User: The target is a DUF4913 domain-containing protein from Streptomycetaceae: MEEVLAVHRLLAQWAGFVAGVEDGYCWCAPEYHNDMACRDGLAEVWSALPAEPAAALRPVLDRWDARFRAATVPWPGHEEDVRWWRGRIPRLLEAEPGEPLSRGWPHGWDMMPFPRPDGVRVER

The starting binder is a nanobody, numbered sequentially rather than by an antibody scheme: QVQLQESGGGLVQPGGSLRLSCAASGSTFIPHIMGWYRQPPGKQREWVATILSSGKTFYADSVKGRFAISRDNAKNTVYLQMNDLKPEDTAVYYCNAFRDMRSSWGQGTQVTVSS

Predicted structure:
Amino acid sequence: MEEVLAVHRLLAQWAGFVAGVEDGYCWCAPEYHNDMACRDGLAEVWSALPAEPAAALRPVLDRWDARFRAATVPWPGHEEDVRWWRGRIPRLLEAEPGEPLSRGWPHGWDMMPFPRPDGVRVER
Amino acid sequence: QVQLQESGGGLVQPGGSLRLSCAASGSTFIPHIMGWYRQPPGKQREWVATILSSGKTFYADSVKGRFAISRDNAKNTVYLQMNDLKPEDTAVYYCNAFRDMRSSWGQGTQVTVSS
């Protein structure tokens, strides 16, 4: 029971985050990193679900995971691990009008250790 | 958390070579993305090269073909081999360790290219 309620809460957080990424992520890279904590938590508690709720909820998780994969590109040279979502960058970043870019990155992303990949677009 | 110390800087003539080293201590080195940045006199710090934990490398256009970044995970050390040095390469060179959207920086080593 408690595990099912936790998974429902975490799925709602994941869905809200993924929808925001699809629309154009407008926060800094550290905040993006922190926002994915709900998906970490989801992976941690999922194994404690009883079989019936897990089977019922898996299609929901899979749909939002697929949406996240479609809304992101892998880090340059990234090899997927168990937390595959942590190795993804949004395809669309929002910036302020007229904002100067640093190696292609908007403000709040200029700490990234490589230039903005071709698959990542900045909208002003 | 991770502490970085650069070495190998100095004065060199145009066309010369230098090898910079960056020793890491404190935290585990291997998960970090390592890189080199430089700050030319009177200018902002600029990116030079990056090496991923997998060994994949990236270079700024201005140094591509002349500089080579490498890492030795057993020694917790990153290197920057700088060949065919030009006066424009004069800068303080900084080592960077990147993990979890955070950077750690060394104190820098001066490279001066002049005749």

Where do they meet?

Model: The nanobody covers target loops around Trp75 and Pro113, plus a helical patch at Ala29, Pro30 and His33. Its CDR3 reaches both regions, while CDR1, CDR2 and framework Trp47 meet the loops. Every structure and outcome here is computed, with nothing measured.

User: In CDR3, Asp100 rests against target His33. What does D100H do?

Model: Predicted affinity is far lower than for the starting design, our initial reference. No reliable binding pose emerges, so the new contacts are unknown. A small acidic side chain may suit the neighboring histidine better than a second imidazole ring does.

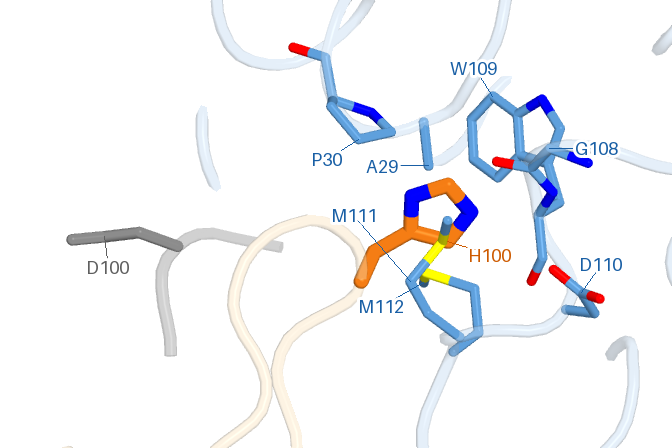
D100H overlaid on the reference pose near target Ala29, Pro30 and Met112, with the old side chain gray, the new one orange and target residues blue. The close-ups each come from a single predicted structure, whose polar contacts are dashed; the text goes by what most predictions agree on, which may be fewer bonds.

User: Leu52 in CDR2 touches target Gly77. How about L52F?

Model: This mutant scores above the reference and replaces it. Phe52 lies against target Trp75, Pro76 and Phe114, so its ring probably helps by reaching more nonpolar surface. Elsewhere, binder Trp47 gains a hydrogen bond to the target's Pro113 backbone, binder Phe58 reaches Gly77, and binder Thr50 loses its packing against Pro113.

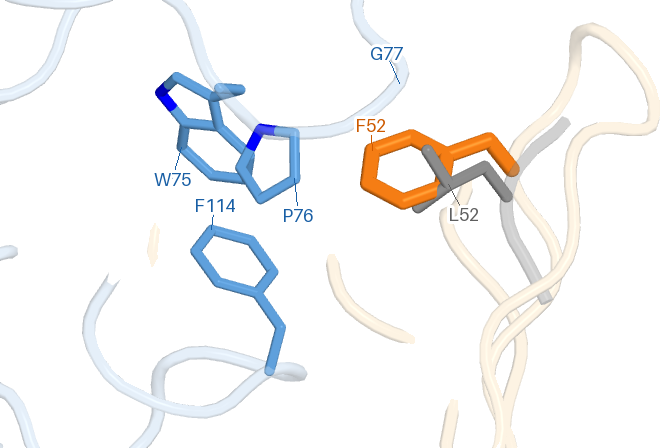
L52F beside target Trp75, Pro76, Gly77 and Phe114.

User: Its neighbor Ser53 has no consistent target contact. What about S53T?

Model: It is expected to hurt. Thr53 finds no steady partner either, and binder Met101 loses contact with target Pro30. The local contacts do not explain the result.

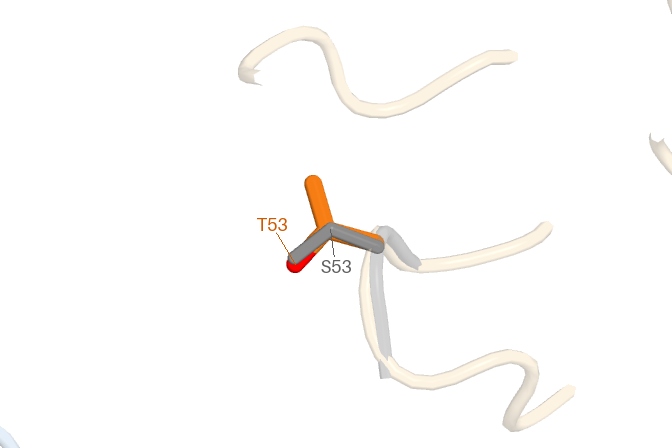
S53T, with no target residue near enough to draw.

User: Suppose T50H, F98V and D100S come together. Thr50 in CDR2 hydrogen-bonds to the target's Pro113 backbone, Phe98 in CDR3 contacts target Trp75, Met111, Met112 and Pro113, and Asp100 meets target His33.

Model: The combination is predicted to weaken binding greatly, and it yields no dependable pose. Crowding at position 50 and lost packing at 98 are plausible causes, but the three effects cannot be separated.

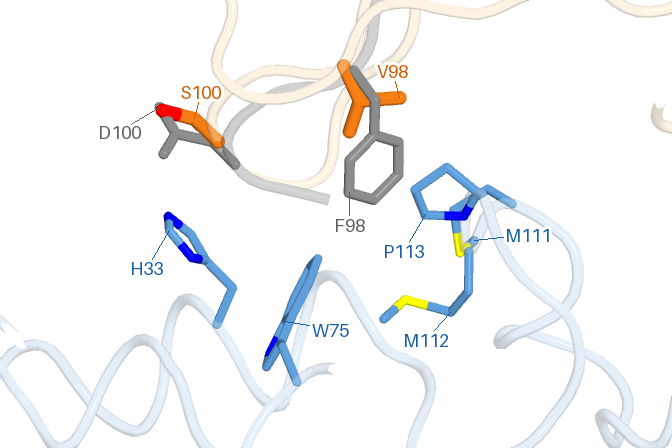
F98V and D100S on the reference pose, with target His33, Trp75 and Met111 to Pro113.

User: What about T50S alone, at that same hydrogen bond to target Pro113?

Model: Predicted affinity is lower. Ser50 keeps the bond, while binder Ile33 gains target Phe114 and binder Phe58 loses target Gly77. Threonine's methyl group may help hold the local shape in a way a hydroxyl alone cannot.

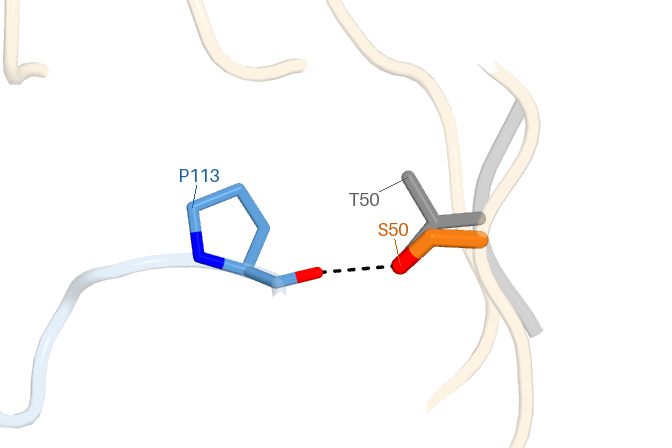
T50S next to target Pro113.

User: Phe58 in CDR2 lies against target Pro76 and Gly77. How does F58D fare?

Model: It scores far below the reference, with no trustworthy placement on the target. Aspartate probably removes useful ring packing and puts a charge where nothing compensates for its lost water.

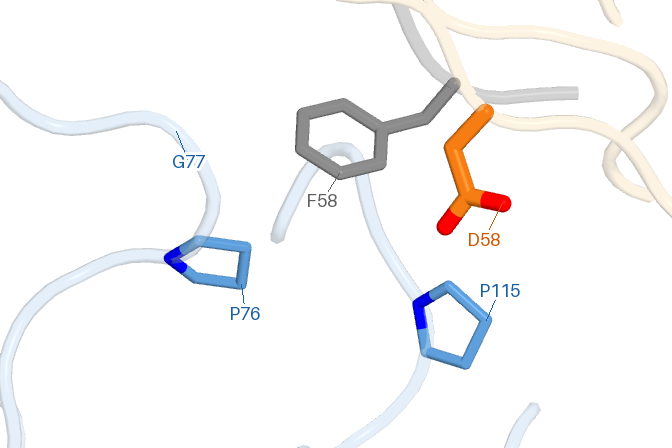
F58D with target Pro76, Gly77 and Pro115.

User: Consider F52L, K56Y and D100G. Phe52 contacts target Trp75, Pro76 and Phe114, Lys56 in CDR2 touches target Gly77, and Asp100 meets target His33.

Model: Together they are expected to hurt badly, and the pose is uncertain. Restoring leucine undoes an earlier gain, and glycine may loosen CDR3, but no single mutation can be blamed.

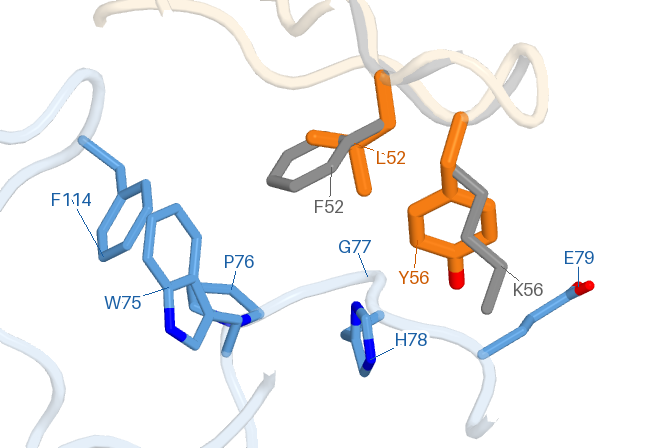
F52L and K56Y on the reference pose, near target Trp75 to Glu79 and Phe114.

User: What does F98V do alone, replacing the ring that meets target Trp75 and Met111 to Pro113?

Model: Predicted affinity is much lower, and no convincing complex forms. Valine is also hydrophobic, but probably too short to bridge the two target loops. This mutation could by itself account for the drop in the earlier mutant containing it, though its companions there may also hurt.

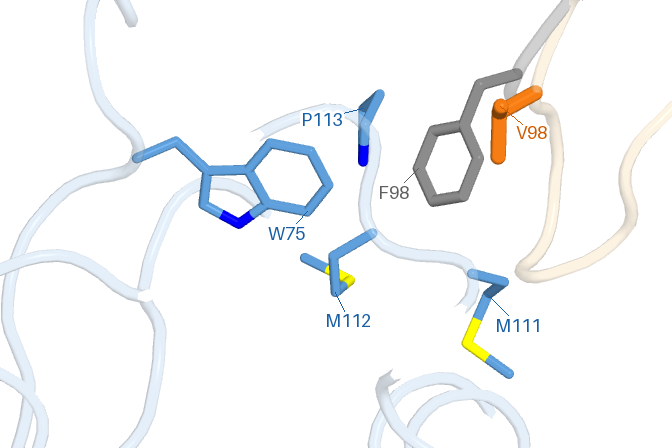
F98V on the reference pose, among target Trp75, Met111, Met112 and Pro113.

User: And F52M, K56V and F58S? The old residues collectively cover target Trp75, Pro76, Gly77 and Phe114.

Model: This mutant falls far below the reference, and its contacts cannot be assigned with confidence. Removing two aromatic rings at once may strip too much packing from CDR2, although each mutation's share is unknown.

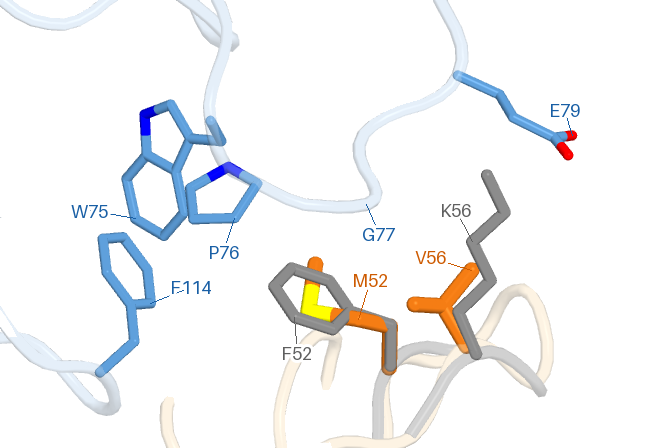
F52M and K56V on the reference pose, near target Trp75, Pro76, Gly77 and Phe114.

User: The binder's Ser103, in CDR3, only grazes target Met111. What happens with S103G?

Model: It is predicted to weaken binding sharply, leaving no reliable pose. So faint a contact does not explain that. One possibility is that glycine makes CDR3 too flexible to present its other side chains well.

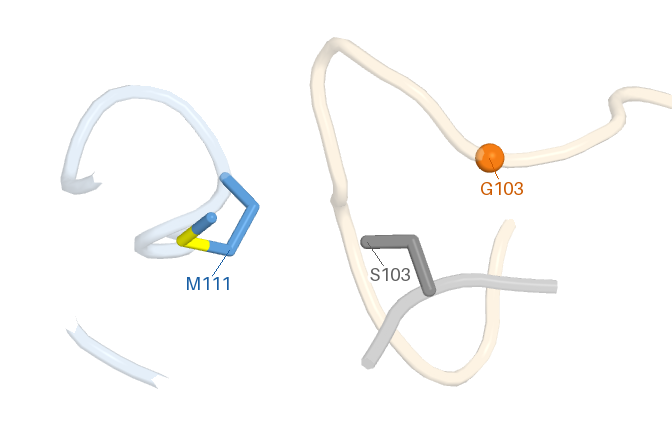
S103G on the reference pose beside target Met111.

User: Take I30S, F52T and R102V. Ile30 in CDR1 and Arg102 in CDR3 lack steady target contacts, while Phe52 meets target Trp75, Pro76 and Phe114.

Model: Predicted affinity is higher, and all three mutations enter the reference. Ser30 and Val102 still have no steady partners, and Thr52 only brushes target Pro76 and Gly77. Binder Phe58 trades Gly77 for target Phe114 and Pro115, and binder Thr50 regains its packing on Pro113. Binder Trp47 loses its hydrogen bond, and Phe98 loses target Met112.

A smaller residue at 52 may let Phe58 take over part of the nonpolar surface, but the gain cannot be assigned to one mutation.

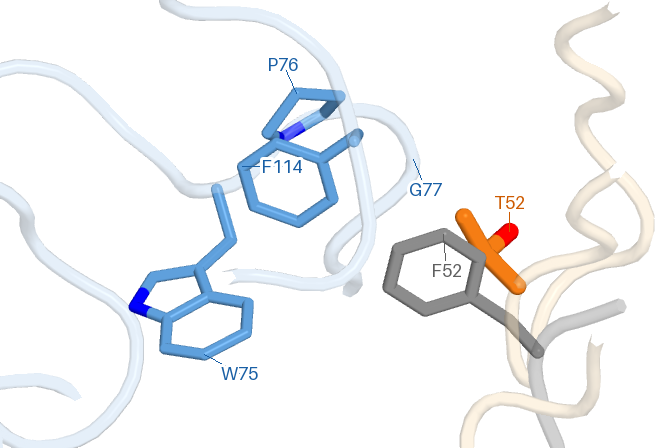
F52T beside target Trp75, Pro76, Gly77 and Phe114.

User: What of F58D, F98I and M101G? Phe58 now contacts target Pro76, Phe114 and Pro115, and Phe98 meets target Trp75 and Pro113. Met101 in CDR3 spans target Ala29, Pro30, His33, Trp75 and Met112.

Model: The mutant scores far below the new reference and has no well-defined pose. Extensive hydrophobic packing is probably lost. F58D is already predicted to hurt alone in the previous reference, so this does not establish how much Met101 matters.

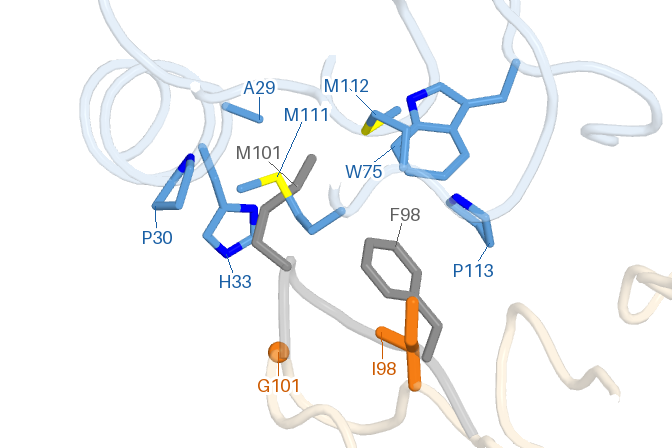
M101G and F98I on the reference pose, near target Ala29, His33, Trp75, Met112 and Pro113.

User: How about T50V, F98L and M101S? They alter the same two CDR3 contacts, plus the threonine that packs against and hydrogen-bonds to target Pro113.

Model: Binding is predicted to be much weaker, with the placement unresolved. Valine lacks the hydroxyl for that bond, leucine lacks the flat ring, and serine lacks methionine's reach. Any of these could contribute.

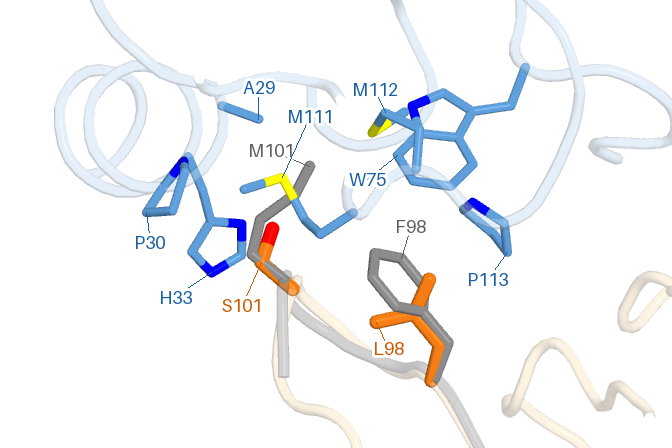
M101S and F98L on the reference pose, near target Pro30, His33, Trp75, Met112 and Pro113.

User: And T52V, F98L and D100N? Thr52 lightly touches target Pro76 and Gly77, Phe98 sits on target Trp75 and Pro113, and Asp100 meets target His33.

Model: These are expected to hurt greatly, and no credible pose results. Changing Phe98 is a reasonable suspect given F98V, though losing the hydroxyl at 52 or the charge at 100 may also matter.

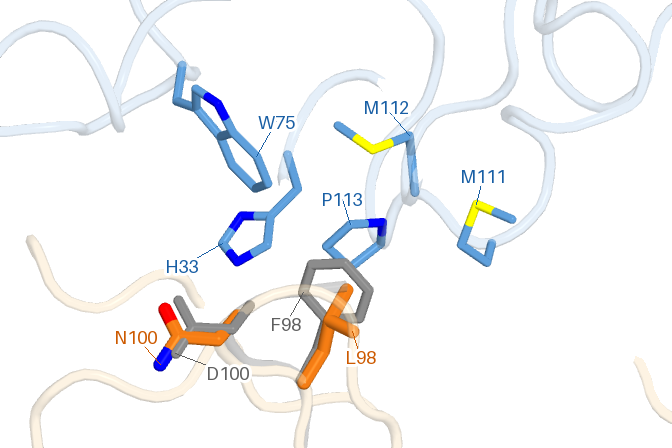
F98L and D100N on the reference pose, with target His33, Trp75 and Met111 to Pro113.

User: What does F98S alone do to that contact with target Trp75 and Pro113?

Model: Predicted affinity is far lower, and the new contacts are uncertain. A small polar side chain presumably leaves the hydrophobic space between the loops unfilled.

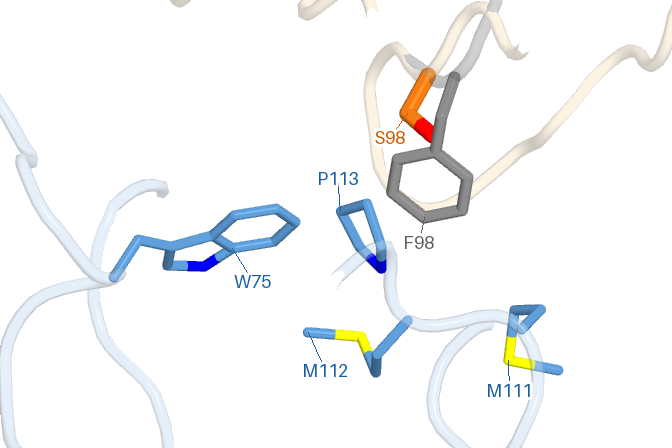
F98S among target Trp75, Met111, Met112 and Pro113.

User: Ser54 in CDR2 touches target Gly77 and hydrogen-bonds to its backbone. What about S54L?

Model: It is predicted to strengthen binding greatly, and the mutant becomes the reference. Leu54 makes a backbone-to-backbone hydrogen bond with target Gly77 and packs along Gly77, His78 and Glu79. Binder Thr52 also gains packing and a hydrogen bond to the Gly77 backbone. Leucine probably helps by covering more of the loop, while its main chain supplies a bond that needs no serine hydroxyl.

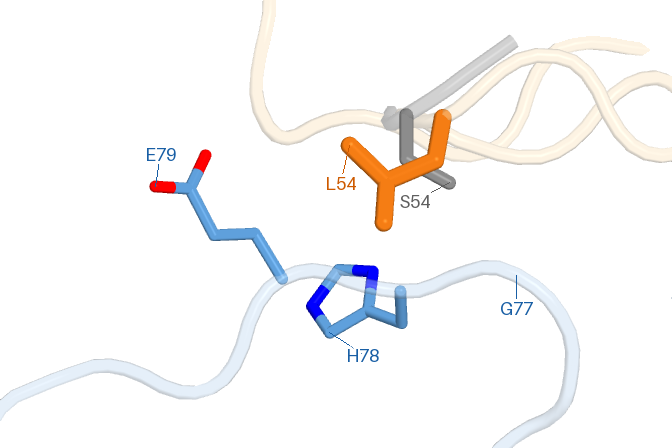
S54L beside target Gly77, His78 and Glu79.

User: Which design comes out best overall?

Model: The one carrying I30S, L52T (by way of phenylalanine), S54L and R102V. It scores far above the start, and its interface is predicted with confidence. Its sequence is: QVQLQESGGGLVQPGGSLRLSCAASGSTFSPHIMGWYRQPPGKQREWVATITSLGKTFYADSVKGRFAISRDNAKNTVYLQMNDLKPEDTAVYYCNAFRDMVSSWGQGTQVTVSS

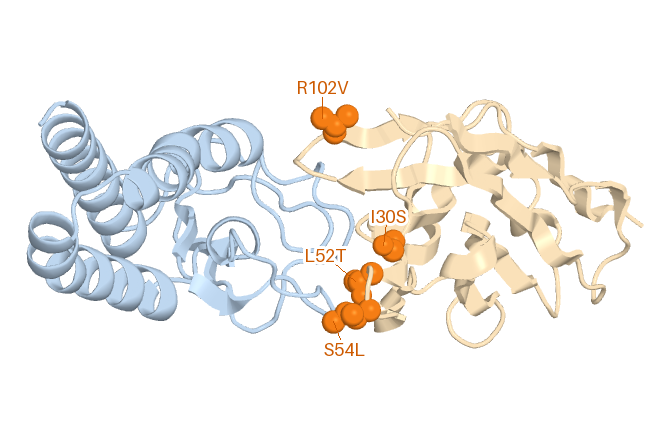
The final complex, with the target pale blue, the binder pale orange and side chains that differ from the start as orange spheres.

User: What does this target want from a binder?

Model: The predictions favor aromatic packing on its proline-rich loops, with binder Phe98 against target Trp75 and Pro113, and binder Phe58 against target Pro76, Phe114 and Pro115. Binder Ile33, Trp47 and Met101 add hydrophobic contacts, though none is tested alone.

They also favor hydrogen bonds to the target's backbone, from Thr50 to Pro113 and from Thr52 and the Leu54 main chain to Gly77, with leucine's larger side chain lying along that loop. Position 52 can take a ring or, in the right company, threonine.

The changes predicted to hurt on their own are valine or serine at binder position 98, aspartate at 58, histidine in place of Asp100, glycine in place of Ser103 and, less severely, serine at 50 or threonine at 53.